The target was a Dabb family protein from a Planctomycetota bacterium, and the sequence used may represent only one domain of it. Its binding site was a stretch of β-sheet with hydrophobic side chains in the middle, bordered by loops and by polar and charged residues.

Target sequence: MSLEPFHHIVLFRVREGITLERVRRAREALAALVETLPGVRDFTVTENIAKEHDGYKLALISSFEDKRAYDIFARHPESMAVLEEFMSEVAEDHLVVQGSGS

The starting binder, a 79-residue minibinder: DEEEELEKLEKDIKEEVKKDGFDDIEKMVLFTIKKMDGKNYVLGLFKVKNDDKTKIVLYMYELDDDNKITDKVLELISQ

All structures and binding outcomes described here came from computational predictions, and none was measured. Each mutant was compared with the reference, meaning the best design up to that point.

In the starting model, strand 1 of the binder ran alongside target residues T46 to A50, with salt bridges to target D42 and D54 near its ends. Leucines across the binder's sheet met target I9, L11, I61 and V97.

## Mutant 1: V29T and L74K

Combining V29T with L74K gave a far poorer predicted binder. In the reference, binder V29 on strand 1 made a backbone hydrogen bond to target N48, and binder L74 on strand 4 rested against target H7 and G101. The mutant could not be placed on the target with confidence. Both mutations made a hydrophobic position more polar, but their effects could not be separated. The starting design remained the reference.

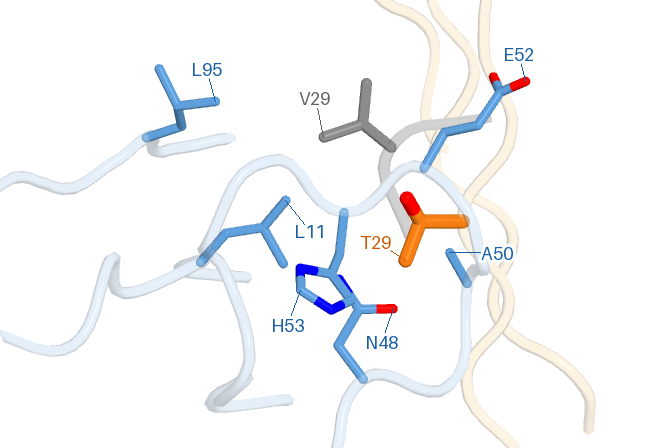
V29T overlaid on the reference pose near target L11, N48 and A50, with the old side chain in gray, the new one in orange and target residues in blue. The close-ups each come from a single predicted structure, whose polar contacts are dashed; some don't hold up in repeat predictions, and the text doesn't count them.

## Mutant 2: L30Y and L76D

With L30Y and L76D, computed binding went down sharply. Binder L30 had packed against target L11 and N48, while binder L76 lay across target V97, Q98 and G99. No reliable complex emerged. Tyrosine may have been too bulky, or aspartate too costly to remove from water beside a valine. Neither mutation was kept.

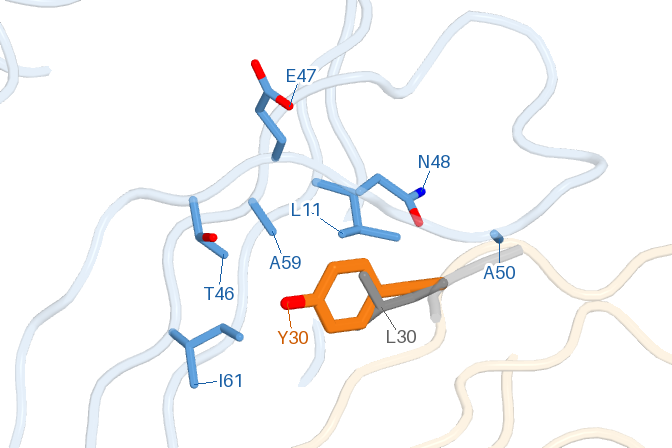
L30Y among target residues including L11, N48, A59 and I61.

## Mutant 3: L30P and L74Q

The pair L30P and L74Q also made a much poorer predicted binder and was dropped. It removed the leucines that met target L11 and N48 and target H7 and G101, leaving the binding mode uncertain. Proline lacks a backbone NH and fits β-strands poorly, so it may have distorted strand 1, although the polar glutamine could have contributed too.

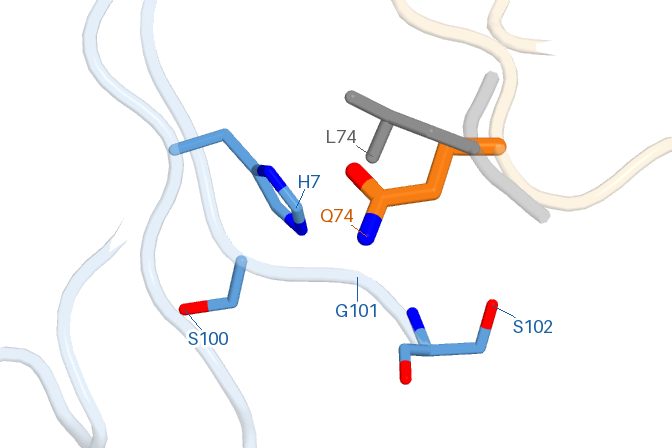
L74Q overlaid on the reference pose beside target H7, S100, G101 and S102.

## Mutant 4: T32D

T32D alone sent computed binding steeply down. Binder T32 had sat against target T46 and hydrogen-bonded to the backbone of target E47, whereas the mutant had no dependable pose. Aspartate lacks threonine's methyl group and hydroxyl donor, and its charge was probably hard to accommodate so close to the target backbone. Threonine stayed.

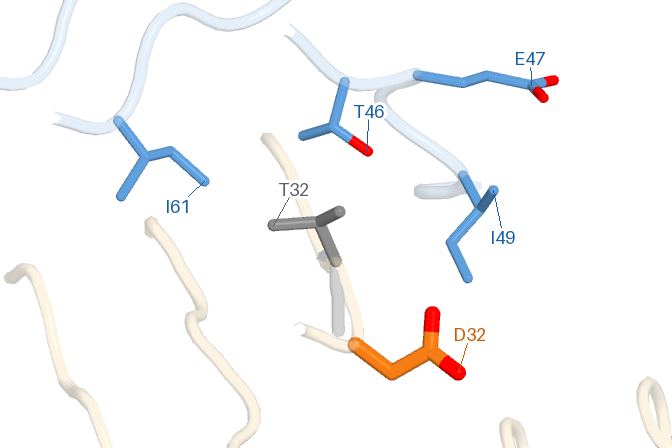
T32D overlaid on the reference pose with target T46, E47, I49 and I61.

## Mutant 5: F31H

The F31H mutant was a far poorer predicted binder. Binder F31 had made backbone hydrogen bonds to target N48 and I49 while packing against I49 and A50. Histidine offers the same backbone groups, yet the complex became uncertain. This suggested that the pairing needed support from the hydrophobic phenyl ring, which was retained.

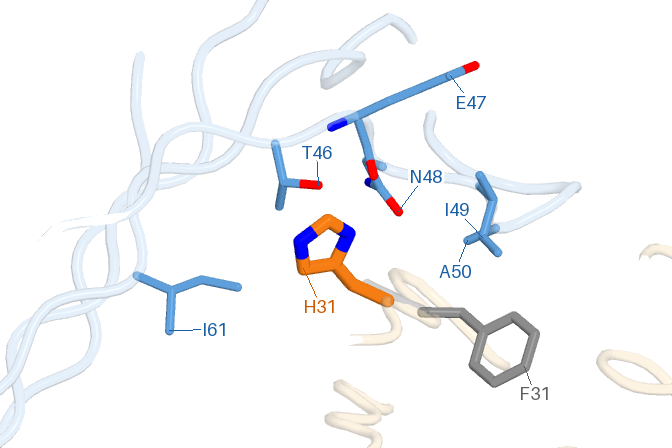
F31H overlaid on the reference pose near target N48, I49 and A50.

## Mutant 6: E26M and L30R

When E26M was combined with L30R, computed binding fell a long way, and both were discarded. Binder E26 had only grazed target E52, while binder L30 was seated against target L11 and N48. The mutant gave no trustworthy contacts. A charged arginine facing hydrophobic surface seemed the likelier cause, though every mutation of L30 so far had come with a second change.

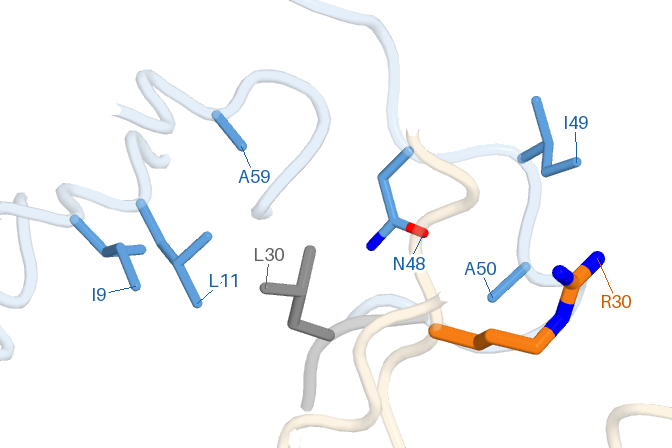
L30R with surrounding target residues including I9, L11, N48 and A59.

## Mutant 7: E7Q and K27A

E7Q together with K27A produced a much poorer predicted binder. Binder E7, on helix 1, had been in marginal contact with target K51, and binder K27 had formed a salt bridge with target D54. The mutant found no convincing placement. Loss of the salt bridge was a plausible cause, but K27A was not tested alone. The reference stood.

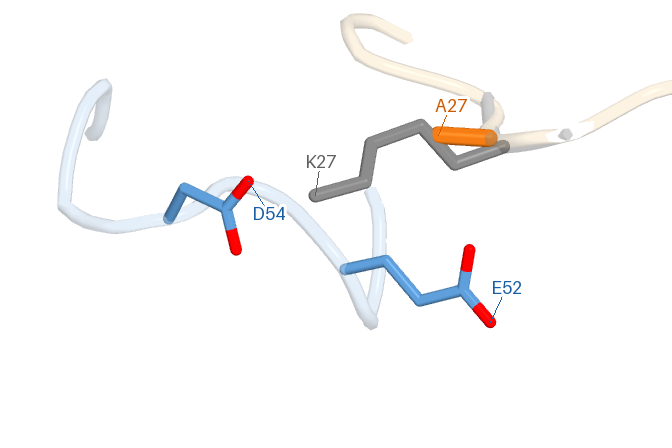
K27A overlaid on the reference pose beside target E52 and D54.

## Mutant 8: E26D

E26D left computed binding about the same. Glutamate and aspartate alike only brushed target E52, so shortening this binder side chain while preserving its charge apparently disturbed little. The mutation was not carried forward.

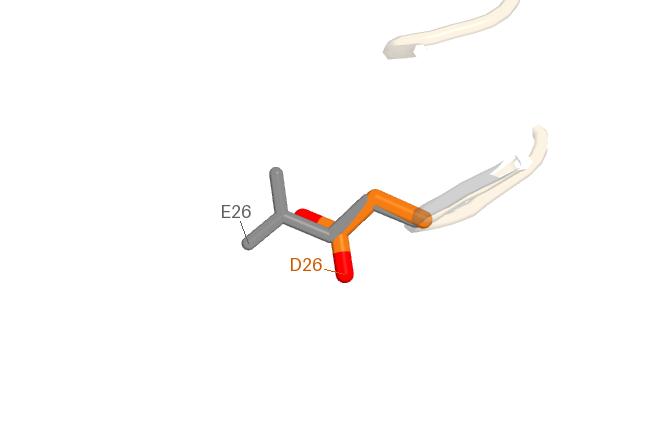
E26D on the binder, with no target residue near enough to be drawn.

## Mutant 9: S78V

S78V made a better predicted binder. The serine on binder strand 4 had no consistent partner, whereas valine packed against target V97. Valine is hydrophobic and favors β-strands, so it may have both covered more nonpolar surface and steadied the strand. This mutant became the reference.

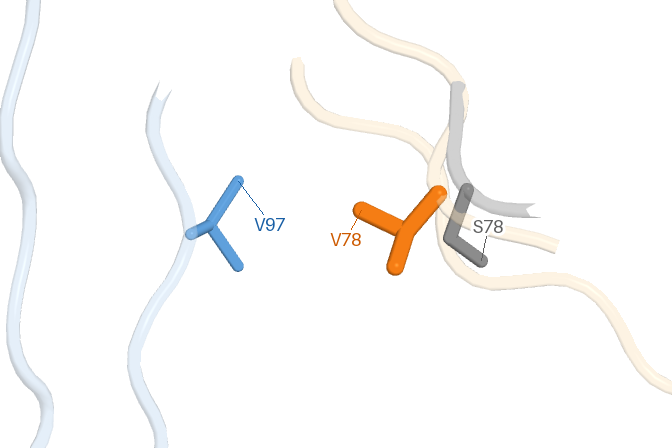
S78V beside target V97.

## Mutant 10: T32Q

With T32Q added, computed binding was essentially unchanged. Glutamine lost threonine's hydrogen bond to target T46 but preserved the packing there and the bond to the backbone of target E47. It also reached target I49 and I61, and binder K47 gained a salt bridge with target D54. Gains and losses appeared to cancel, and the reference kept T32.

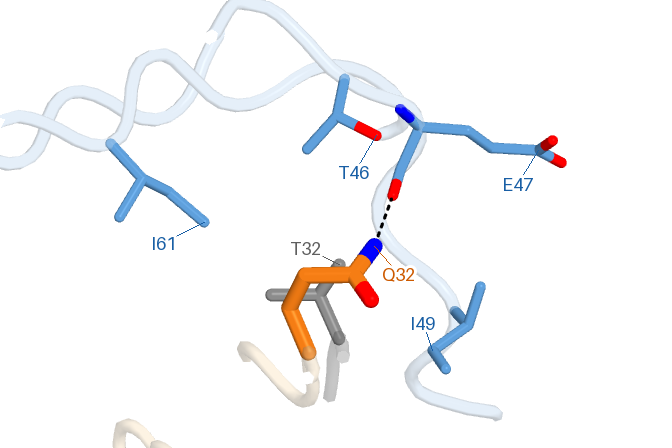
T32Q with target T46, E47, I49 and I61.

## Mutant 11: L58A

After L58A, computed binding went up. The leucine on binder strand 3 had pressed against target I9, which alanine scarcely reached. However, binder L45 now packed against I9 and binder L30 gained target A59, while binder V78 lost its contact with target V97. Removing bulk may have let the two sheets settle together more comfortably. The new reference carried S78V and L58A.

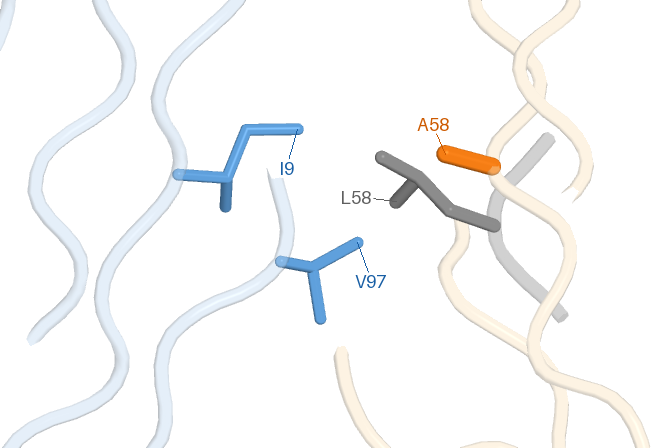
L58A near target I9 and V97.

## Mutant 12: L45F and I56P

Introducing L45F and I56P gave a far poorer predicted binder, and neither was kept. Binder L45 had contacted target I9 and V97, and binder I56 had also leaned on V97. The mutant could not be positioned reliably. Proline may have disrupted strand 3, phenylalanine may have crowded the interface, or both.

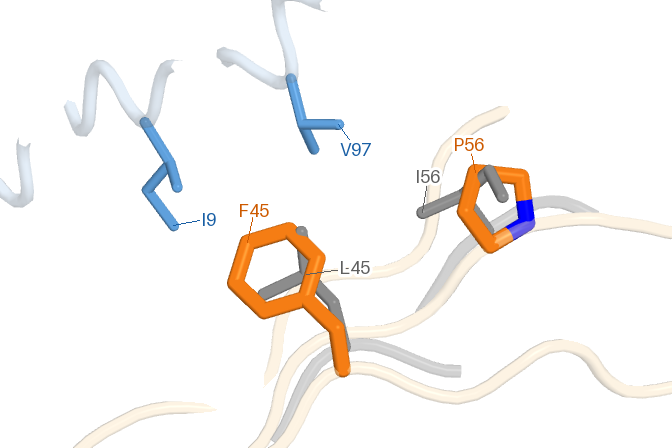
L45F and I56P overlaid on the reference pose near target I9 and V97.

## Mutant 13: A58K

A58K brought computed binding down. Unlike alanine, lysine packed against target I9 and hydrogen-bonded to target H7. Elsewhere, binder L30 gained target I61, binder L76 traded target G99 for H7 and G101, and binder M36 lost target D42. The added contacts perhaps failed to repay the cost of fitting a long, charged side chain between the sheets. Alanine, which had now outperformed two larger residues, stayed.

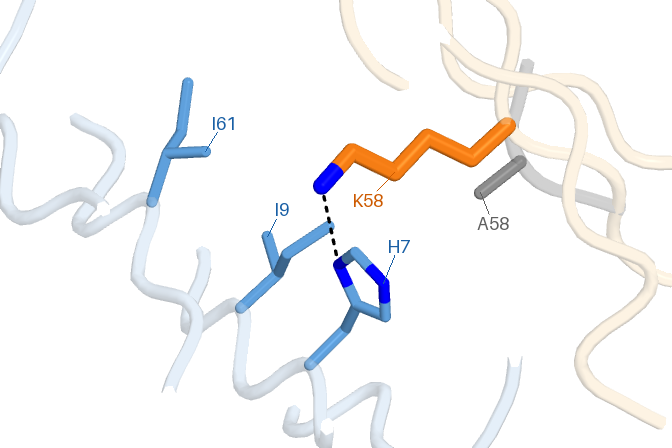
A58K with target H7, I9 and I61.

## Mutant 14: T32Q with A58

T32Q, tried again on the reference containing L58A, made a much poorer predicted binder. Glutamine again lost the hydrogen bond to target T46, packed against target T46 and I61, and bonded to the E47 backbone, but this time it did not pack against target I49. Binder L43 gained target I9, while binder L6, M28 and L30 lost target I49, A50 and A59, respectively. The fit adopted after L58A may have left less room for a long side chain, which would explain why a once neutral mutation became harmful. T32 was retained.

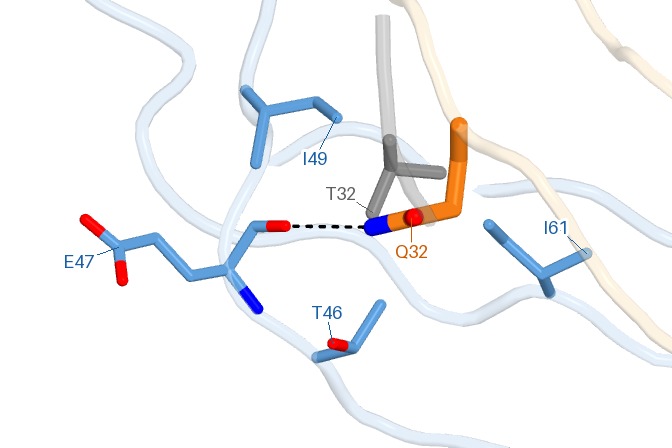
T32Q in the A58 design, with target T46, E47, I49 and I61.

## Mutant 15: L45V

The L45V mutant was a comparable predicted binder to the reference. Leucine on binder strand 2 had met target I9 and V97, whereas the shorter valine only skimmed V97. New packing between binder V29 and target L11 may have compensated. The reference kept leucine.

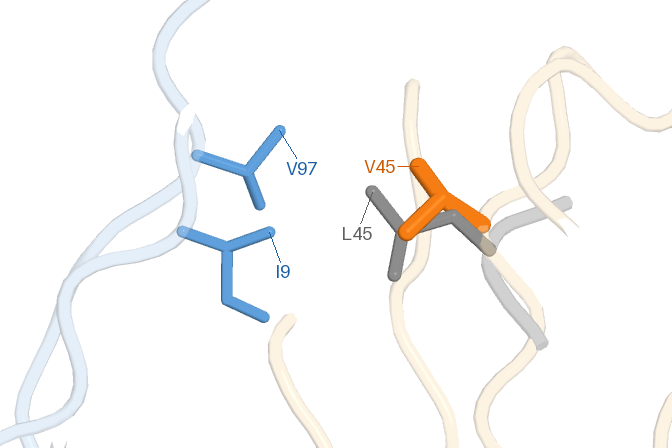
L45V near target I9 and V97.

## Mutant 16: L6N and L74S

Together, L6N and L74S raised computed binding. Binder L6 had packed against target I49, and binder L74 against target H7. Their polar replacements touched these partners only lightly, with S74 also grazing target S102. Meanwhile, binder I33 took up packing against target I49, binder K34 hydrogen-bonded to target T44, and the backbones of binder E75 and target S102 formed a hydrogen bond. Binder M36 lost target D42. Replacing the peripheral leucines may have let nearby strands approach more closely, but neither mutation could be credited alone. Both were kept.

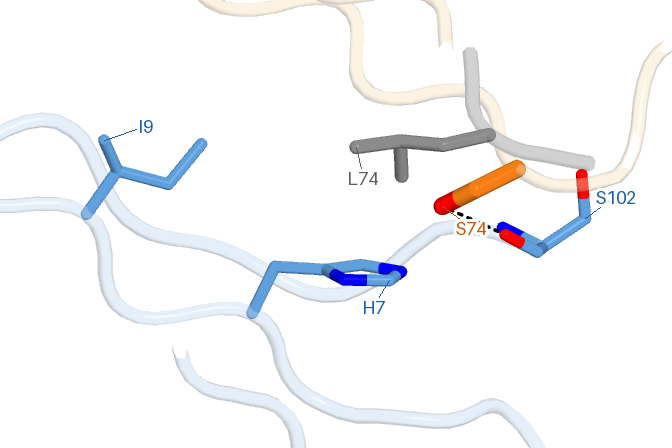
L74S near target H7, I9 and S102.

## The final design and what the predictions favored

The best design carried L6N, L58A, L74S and S78V. It was a far better predicted binder than the starting design, and its interface was modelled with confidence.

Final sequence: DEEEENEKLEKDIKEEVKKDGFDDIEKMVLFTIKKMDGKNYVLGLFKVKNDDKTKIVAYMYELDDDNKITDKVSELIVQ

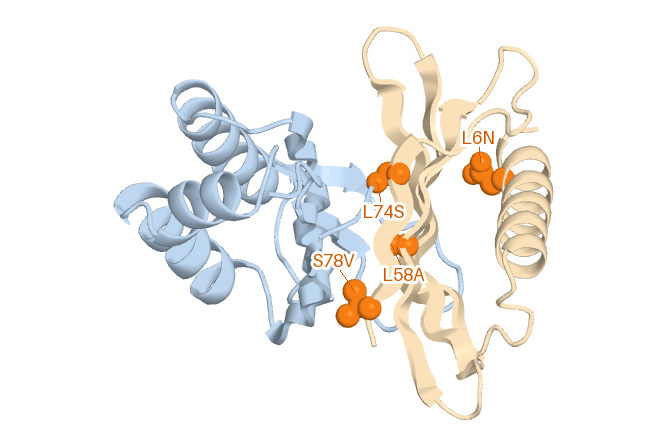
The final complex, with the target in pale blue, the binder in pale orange and the side chains introduced by L6N, L58A, L74S and S78V as orange spheres.

The predictions favored an interface built around binder strand 1. There, V29 and F31 made backbone hydrogen bonds to the target's N48–I49 segment, supported by an aliphatic L30, a hydrophobic ring at 31 and a compact, uncharged threonine at 32. Complementary charges flanked this core, with binder E7, K27 and K34 pairing with target K51, D54 and D42, respectively.

Across the rest of the binder's sheet, aliphatic residues at 43, 45, 56 and 76 covered target I9, I61 and V97 to G99. Position 45 tolerated valine, and position 58 did best with a small alanine. Valine at 78 helped when introduced, although its contact did not persist. At the rim, polar residues at 6 and 74 were favored as a pair.

The predictions disfavored histidine at binder position 31, aspartate at 32, long side chains at 58, and glutamine at 32 once A58 was present. Prolines in strands, charged or aromatic replacements for the central leucines, and removal of the K27 salt bridge also looked worth avoiding, though that evidence came only from double mutants.